The target was an HPr family phosphocarrier protein from Brevibacillus.

Target sequence: MRMKKRLSITLRRALEPERMRNIVAKANQFDSYILIEHQNVQINAKSRLSTFGFFGAKQGETIVISAAGADAEEALEDLRSFLASE

Starting antibody Fv, with VH and VL each numbered sequentially: VH: QVQLVQSGAEVRKPGASVTVSCKTSGYTSTNFVIVWVRQAPGQGLEWMGVIDFALGATYFAQKFKGRVTLTRDTSTSTVFMELSSLRSDDTAIYYCARLQFGVRRGMLFFYIDFWGQGTLVTVSS VL: DIVMTQSPLSLPVTPGEAASISCRSSQSLLDANGLVMLDWYLQKPGQSPQLLIYLLSDRFTGVPHRFSGSGSGTEFTLKISRVEAEDVGVYYCMQTYLTLTFGQGTKVEIK

Co-folded model of the target and the binder:
């Protein structure tokens, strides 16, 4: 498995802890390894401790979500849809 | 069955460090999360920090950042809490406890379902 | 940081009567999915704390039905419908909306 999918998303709303809780819950529905990147900082989107920290991505800023695994495309589309619905 | 067994009571002088261990037992996966909470005599509960056992990732309450270190030993399923530069107001019972996570309506939530027996740390000159 | 304020701090009760403990948060604990991120814990004398209620109103396994939780996004109540002698101890609310924070506790005693 060397196929990796990436998406850039411009945030309509900051990635506050509440949004991170939803992202972690959604990411854990998939088998793929999922990363969120902002300004060269990466976090594991499946890590439950990501909800304890401030991620720092604000309204209007761009994040990159990447996924690697058999369900990577499905995972990215689900996360894109969630983040766009704001 | 998950159990959290803590090391015994400790006495220290101001300026020293102390380490409290918290051993998990039973057939737990490495995918568990431990919080540390303390309680000074006659006082309430105070969160200190959290560790993800599988990943080794940690997060600390601002009050304790810089003085507390959380580590784990995967071979013995044990978490360690070290508190440095002890002061007399660090005298307290220190608890380790398990965060249990769930998902409801698409939202991650947690609660604390198992607590260790507590470890009294006394700091006196 | 979210500040959790409990009242009363001490609550003498008569066995068989109802008791009510209040907790207030400095900001809303209601999330966008309709969950209220608030737990209640009981610490009986000489024991470690134990979970009573999570997500505002859900009783943990084995918790008697005389315990019930309710509230809004910022104001929360734990009720004990008929207090028993084994219910003495210190009750703590705890928010889980952003990290975790305990209230200062409410000591329930038999008078």
């Amino acid at each position: 498995m060397r196929m990796k999918k990436r998406l850039s998303i411009t945030l309509r709303r900051a990635l506050e802890p509440e949004r991170m809780r939803n992202i972690v819950a959604k990411a854990n529905q998939f088998d793929s390894y999922i990363l969120i990147e902002h300004q060269n900082v990466q976090i594991n989107a499946k890590s439950r401790l990501s909800t304890f920290g401030f991620f720092g991505a604000k309204q209007g800023e761009t994040i990159v979500i990447s996924a690697a695994g058999a369900d990577a495309e499905e995972a990215l589309e689900d996360l894109r849809s969630f983040l766009a619905s704001e | 069955q998950v159990q959290l067994v803590q090391s015994g009571a400790e006495v220290r002088k101001p300026g020293a460090s102390v380490t409290v261990s918290c051993k998990t037992s039973g057939y737990t996966s490495t995918n568990f999360v431990i919080v540390w909470v303390r309680q000074a005599p006659g006082q309430g509960l105070e969160w200190m920090g959290v560790i993800d056992f599988a990943l080794g990732a940690t997060y600390f309450a601002q009050k304790f950042k810089g003085r507390v270190t959380l580590t784990r030993d995967t071979s013995t399923s044990t978490v360690f809490m070290e508190l440095s530069s002890l002061r007399s107001d660090d005298t307290a019972i220190y608890y380790c406890a398990r965060l249990q996570f769930g998902v409801r309506r698409g939202m991650l939530f947690f609660y604390i379902d198992f607590w260790g027996q507590g470890t009294l740390v006394t700091v006196s000159s | 940081d979210i500040v959790m304020t409990q009242s009363p701090l001490s609550l003498p009760v008569t066995p068989g009567e109802a008791a009510s403990i209040s907790c207030r948060s400095s900001q809303s604990l209601l999330d966008a999915n309709g969950l209220v991120m608030l737990d209640w814990y009981l610490q009986k004398p000489g024991q470690s704390p134990q979970l009573l209620i999570y997500l505002l109103s859900d009783r943990f396994t084995g918790v008697p039905h005389r315990f019930s939780g309710s509230g809004s996004g910022t104001e929360f109540t734990l009720k004990i419908s008929r207090v028993e002698a084994e219910d003495v101890g210190v009750y703590y609310c705890m928010q889980t909306y952003l990290t975790l924070t305990f209230g200062q506790g409410t000591k329930v005693e038999i008078k």

Every structure and binding effect described here was predicted by computation rather than measured.

## Candidate 1: VH Val103Glu

VH Val103, in CDR-H3, rested against Ala25 in a target helix. Its mutation to glutamate was predicted to be tolerated, and the starting sequence remained the working design. The glutamate only grazed target Ala25, suggesting that this small hydrophobic contact contributed little.

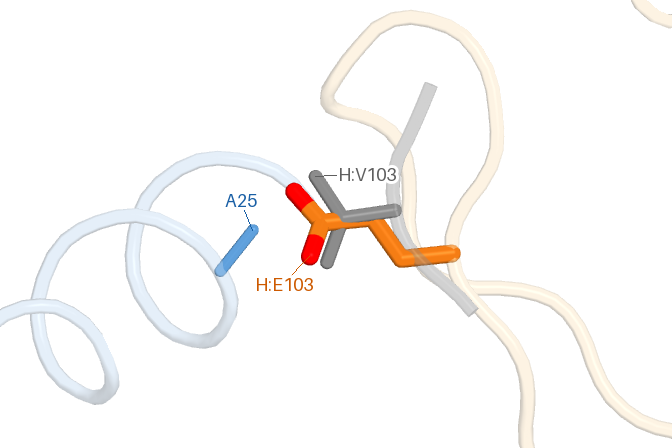
VH Val103Glu beside target Ala25, with the old side chain in gray, the new one in orange and the target in blue. Here and below, any dashes link polar atoms that lie close in one sampled model; a bond that most other predictions lack is treated as absent in the text.

## Candidate 2: VH Ala57Met

This mutation lengthened a CDR-H2 alanine that made only marginal contact with target Leu49. It was predicted to be tolerated and was not retained. Methionine reached target Ser47, but a flexible nonpolar chain probably gained little from lying against a small polar residue.

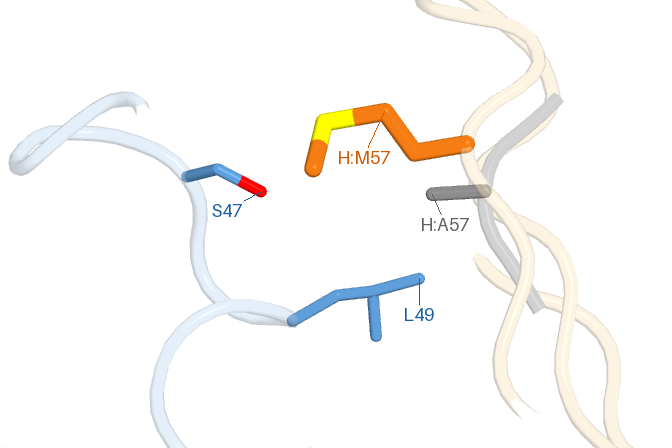
VH Ala57Met with target Ser47 and Leu49.

## Candidate 3: VH Phe110Leu

Leucine replaced VH Phe110, a CDR-H3 residue that lay against target Phe52. The prediction was that the exchange would be tolerated, and the working design kept phenylalanine. Leucine maintained the contact, which apparently did not require an aromatic partner.

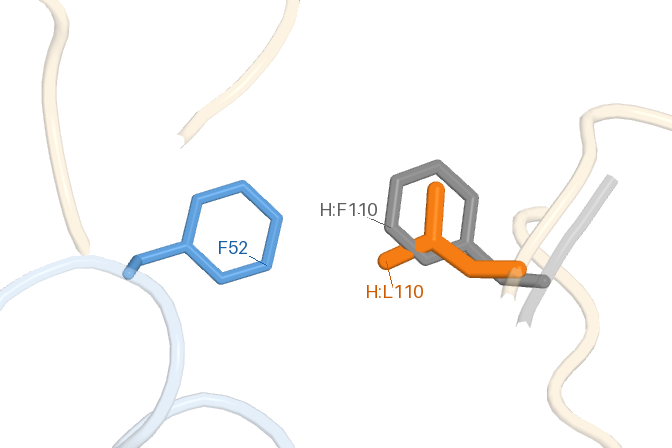
VH Phe110Leu with target Phe52.

## Candidate 4: VH Phe101Asp and Gly106Asn

Two CDR-H3 residues changed together: VH Phe101, which leaned on target Arg48, and VH Gly106, which brushed target Asn22 and Ala25. The pair was predicted to be damaging and was discarded.

The candidate could not be placed reliably on the target, so its contacts were unknown. Aspartate may have been a poor substitute for a broad ring against arginine, or asparagine may have crowded a site suited to glycine. Neither mutation was tested alone.

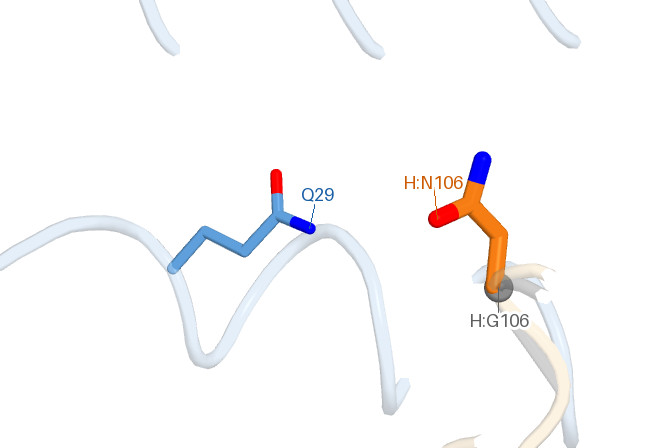
VH Gly106Asn, superimposed on the working design's pose, with target Gln29.

## Candidate 5: VL Ala32Arg

In CDR-L1, VL Ala32 formed a backbone hydrogen bond to target Glu18. Arginine at this position was predicted to be advantageous and entered the working design.

It kept the backbone bond, packed against target Glu18 and formed salt bridges with target Glu18 and Glu86. The added contact and complementary charge probably outweighed its closeness to the positively charged target Arg13.

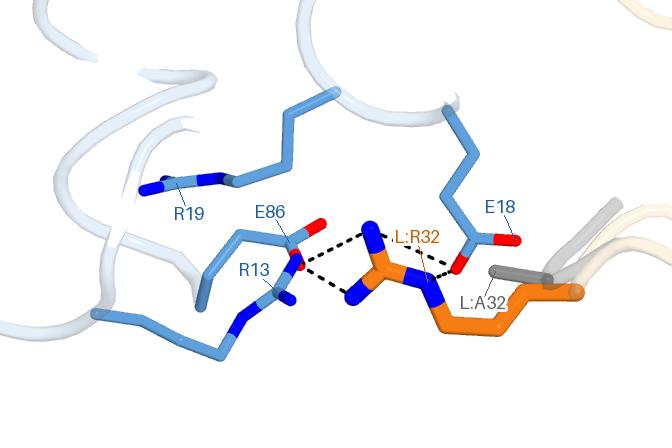
VL Ala32Arg with target Arg13, Glu18, Arg19 and Glu86.

## Candidate 6: VL Asp31Thr

The adjacent VL Asp31, in faint contact with target Glu18 and Arg21, became threonine. Predicted to be advantageous, the mutation was carried forward.

Threonine settled against target Glu18, and the backbones of VH Leu108 and VL Thr96 gained hydrogen bonds to target Arg21. Meanwhile, VL Arg32 lost both salt bridges, and VH Met107 no longer packed against target Asn22. Removing a negative charge near target Glu18 plausibly relieved repulsion and allowed a fit that more than offset these losses.

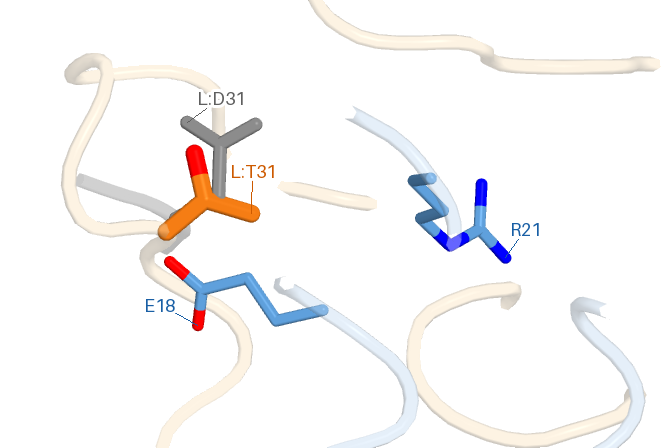
VL Asp31Thr with target Glu18 and Arg21.

## Candidate 7: VH Ala57Glu

Glutamate replaced VH Ala57, which still only skimmed target Leu49. The mutation was predicted to be tolerated, leaving the working design unchanged. Glutamate hydrogen-bonded to target Ser47 and packed against target Leu49, while VL Leu100 gained contact with target Phe52. The cost of partly withdrawing a carboxylate from water may have cancelled these gains.

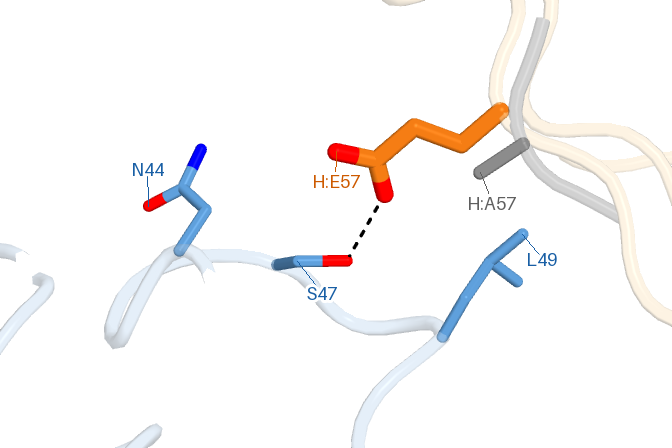
VH Ala57Glu with target Asn44, Ser47 and Leu49.

## Candidate 8: VH Phe32Asp

VH Phe32, in CDR-H1, made glancing contact with target Arg48. An aspartate here was predicted to be tolerated but was not adopted. It found no persistent partner on the target, and VH Asn31 lost its hydrogen bond to target Arg48. Neither that bond nor the ring therefore appeared essential.

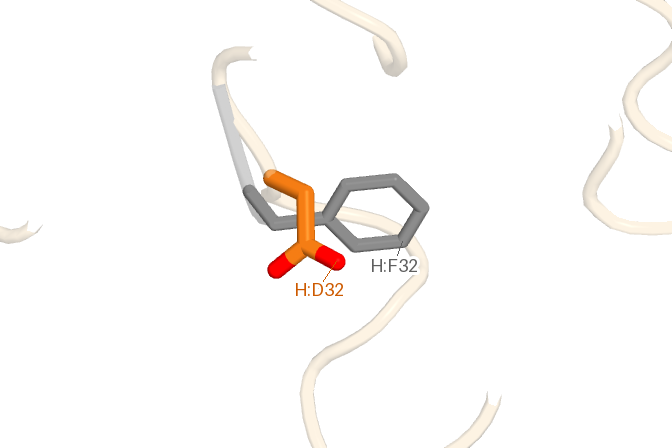
VH Phe32Asp, with no target residue near enough to be shown.

## Candidate 9: VL Thr96Asp

This CDR-L3 mutation replaced a threonine whose backbone hydrogen-bonded to target Arg21. The effect was predicted to be damaging, so threonine stayed. The backbone bond survived, and the contacts did not explain the result. One possibility was that a charged side chain fitted poorly within the antibody's own loop structure.

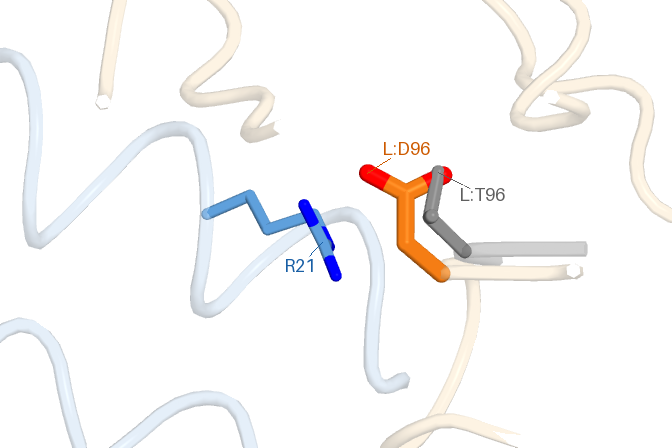
VL Thr96Asp with target Arg21.

## Candidate 10: VH Phe110His

Histidine took the place of VH Phe110 against target Phe52. This substitution was predicted to be tolerated and was not kept. The smaller, more polar ring preserved the packing, as leucine had, suggesting that several kinds of side chain could supply this contact.

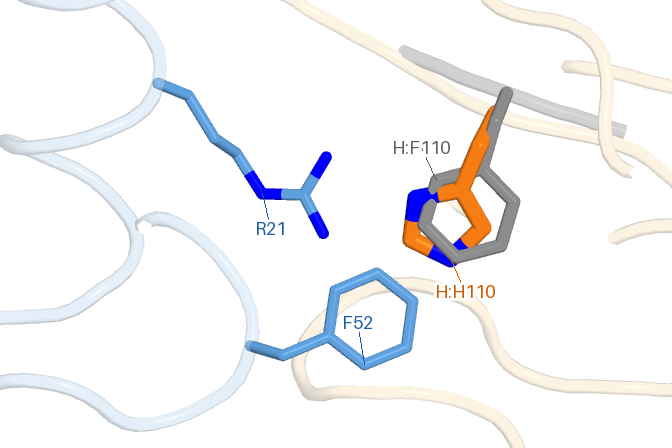
VH Phe110His with target Arg21 and Phe52.

## Candidate 11: VL Asn33Ile

VL Asn33, in CDR-L1, had initially hydrogen-bonded to target Asn22, but in the working design it only lightly touched that residue and target Glu18. Isoleucine was predicted to be tolerated, and asparagine remained in place. The new side chain made no lasting target contact, and VL Arg32 stopped packing against target Arg13. Both losses seemed to matter little in this background.

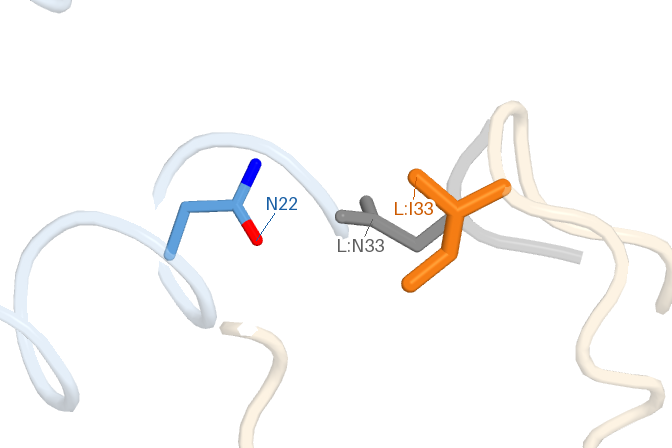
VL Asn33Ile with target Asn22.

## Candidate 12: VH Gly56Asn and Phe110Tyr

VH Gly56, in CDR-H2, had no consistent target contact, whereas VH Phe110 lay against target Phe52. Their joint mutation to asparagine and tyrosine was predicted to be advantageous, and both joined the working design.

VH Asn56 likewise found no steady partner. VH Tyr110 retained the contact with target Phe52 and added packing and a hydrogen bond with target Arg21. Its hydroxyl offered a plausible explanation, since phenylalanine, leucine and histidine had made no such bond. An effect of VH Asn56 on its loop could not be excluded, however.

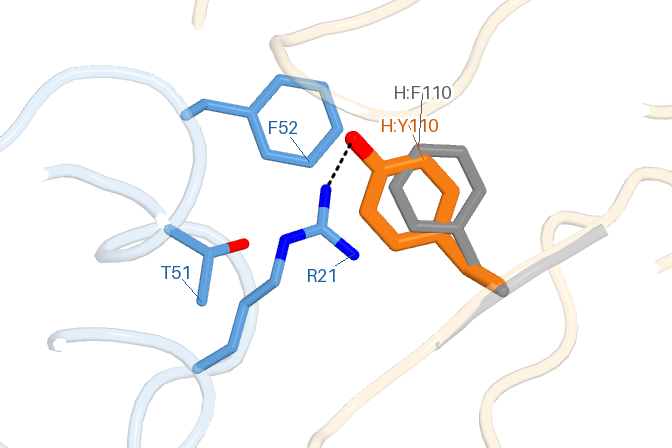
VH Phe110Tyr with target Arg21, Thr51 and Phe52.

## Candidate 13: VH Ala57Glu and Met107Phe

Glutamate again replaced VH Ala57, at the fringe of target Leu49, while phenylalanine replaced VH Met107, a CDR-H3 residue lying across target Glu18 and Arg21. Together they were predicted to be advantageous, and both were retained.

VH Glu57 hydrogen-bonded to target Ser47, and VH Phe107 kept the methionine's partners. VL Asn33 regained its bond to target Asn22, and VL Tyr97 packed against target Glu18. Packing was lost between VL Arg32 and target Glu18, and between VL Met37 and target Arg21.

Because VH Ala57Glu alone had been neutral, the rigid ring may have helped by fitting the long target side chains more firmly. That earlier test used a different background, so the contributions remained unresolved.

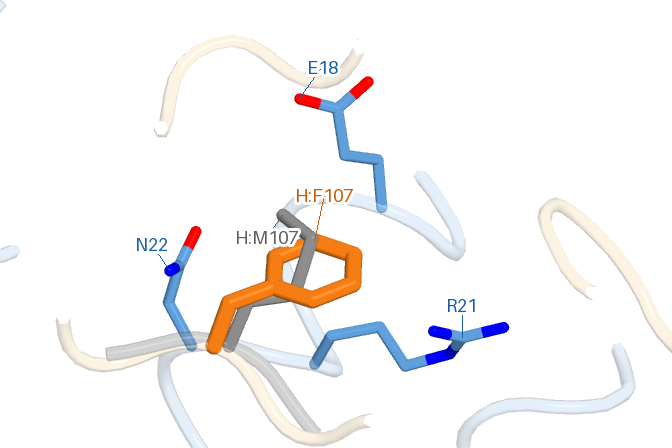
VH Met107Phe with target Glu18, Arg21 and Asn22.

## Candidate 14: VL Tyr97Asp

VL Tyr97, in CDR-L3, both packed against and hydrogen-bonded to target Glu18, while its backbone bonded to target Arg21. Mutation to aspartate was predicted to be damaging and was rejected.

Only the backbone bond persisted, and VL Leu98 lost contact with target Phe52. The new carboxylate lay close to target Glu18, so repulsion had probably replaced a favorable interaction.

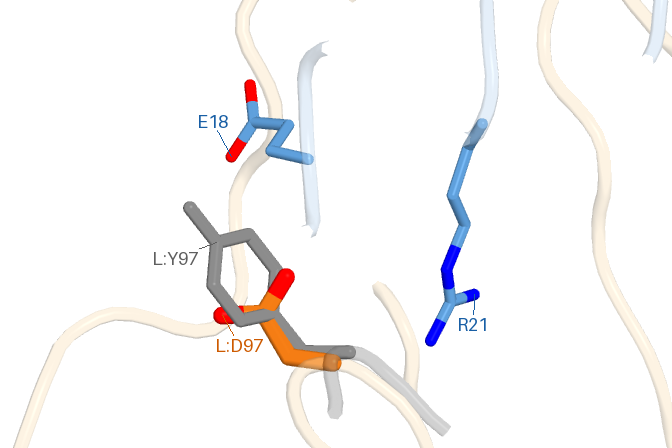
VL Tyr97Asp with target Glu18 and Arg21.

## Candidate 15: VH Leu108Trp

VH Leu108, in CDR-H3, nestled among target Arg21, Val24 and Arg48, with its backbone hydrogen-bonded to the first of these. Tryptophan was predicted to be severely damaging, and the working design kept leucine.

Of those contacts, only the packing against target Arg48 remained. VH Leu55, Val103 and Gly106 also lost their respective interactions with target Ser47, Ala25 and Asn22. New packing of VL Arg32 against target Glu18 and VL Tyr97 against target Pro17 did not compensate. The indole was probably too large for the site and displaced CDR-H3 from the target helix.

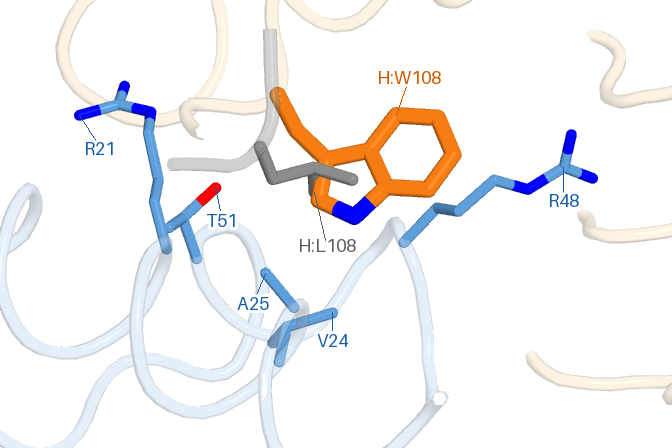
VH Leu108Trp with target Arg21, Val24, Ala25, Arg48 and Thr51.

## Candidate 16: VL Tyr97Lys

Lysine replaced VL Tyr97, which engaged target Glu18 through its side chain and target Arg21 through its backbone. This was predicted to be tolerated, and tyrosine was kept.

Lysine preserved the backbone bond and formed a salt bridge with target Glu18, apparently a fair exchange for the tyrosine's contacts. VL Leu98 lost contact with target Phe52, just as it had with aspartate, which pointed to charge as the likelier difference between the two mutations.

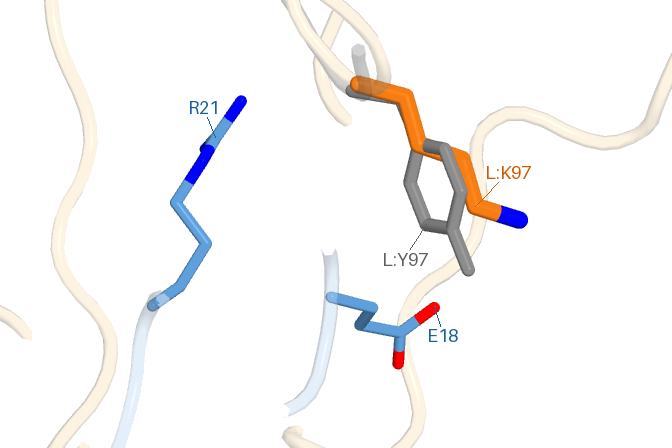
VL Tyr97Lys with target Glu18 and Arg21.

## The resulting design and the target's preferences

Candidate 13 was the best design overall, with a large predicted advantage over the start. It carried VH Gly56Asn, Ala57Glu, Met107Phe and Phe110Tyr, together with VL Asp31Thr and Ala32Arg.

Final sequence: VH: QVQLVQSGAEVRKPGASVTVSCKTSGYTSTNFVIVWVRQAPGQGLEWMGVIDFALNETYFAQKFKGRVTLTRDTSTSTVFMELSSLRSDDTAIYYCARLQFGVRRGFLFYYIDFWGQGTLVTVSS VL: DIVMTQSPLSLPVTPGEAASISCRSSQSLLTRNGLVMLDWYLQKPGQSPQLLIYLLSDRFTGVPHRFSGSGSGTEFTLKISRVEAEDVGVYYCMQTYLTLTFGQGTKVEIK

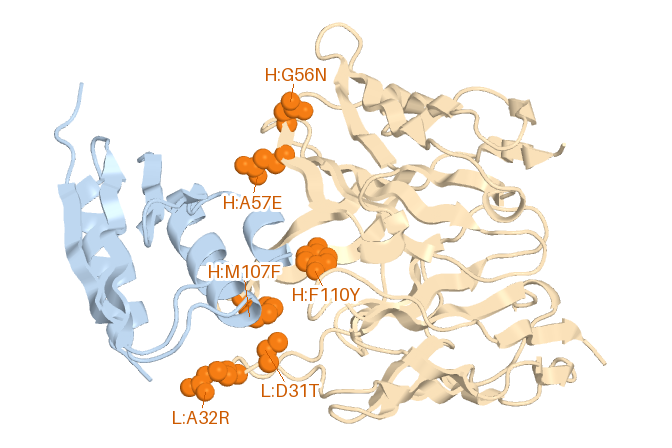
The final complex, with the target in pale blue, the antibody in pale orange and the side chains that differ from the start as orange spheres.

The confidently modelled interface rested on two patches. Target Glu18, Arg21 and Asn22 were engaged by CDR-H3, CDR-L1 and CDR-L3, often through the antibody backbone. In the second patch, target Phe52 was enclosed by VH Trp47, Val50, Tyr59 and Tyr110 and by VL Leu98 and Thr99, while target Arg48 met VH Phe101 and Leu108 and formed a salt bridge with VH Asp52.

Between the patches, the predictions favored a leucine-sized hydrophobic residue at VH 108 and a tyrosine at VH 110 that reached both target Arg21 and Phe52. They also favored phenylalanine at VH 107, although both aromatic gains came with a second mutation. Around target Glu18 they preferred neutral or positive side chains: threonine at VL 31, arginine at VL 32, and tyrosine or lysine at VL 97. VH 32, 57 and 103 and VL 33 were indifferent to the single mutations tried, even when contacts were added.

The predictions argued against aspartate at VL 31, 96 or 97, against combining VH Phe101Asp with Gly106Asn, and most strongly against the bulk of tryptophan at VH 108.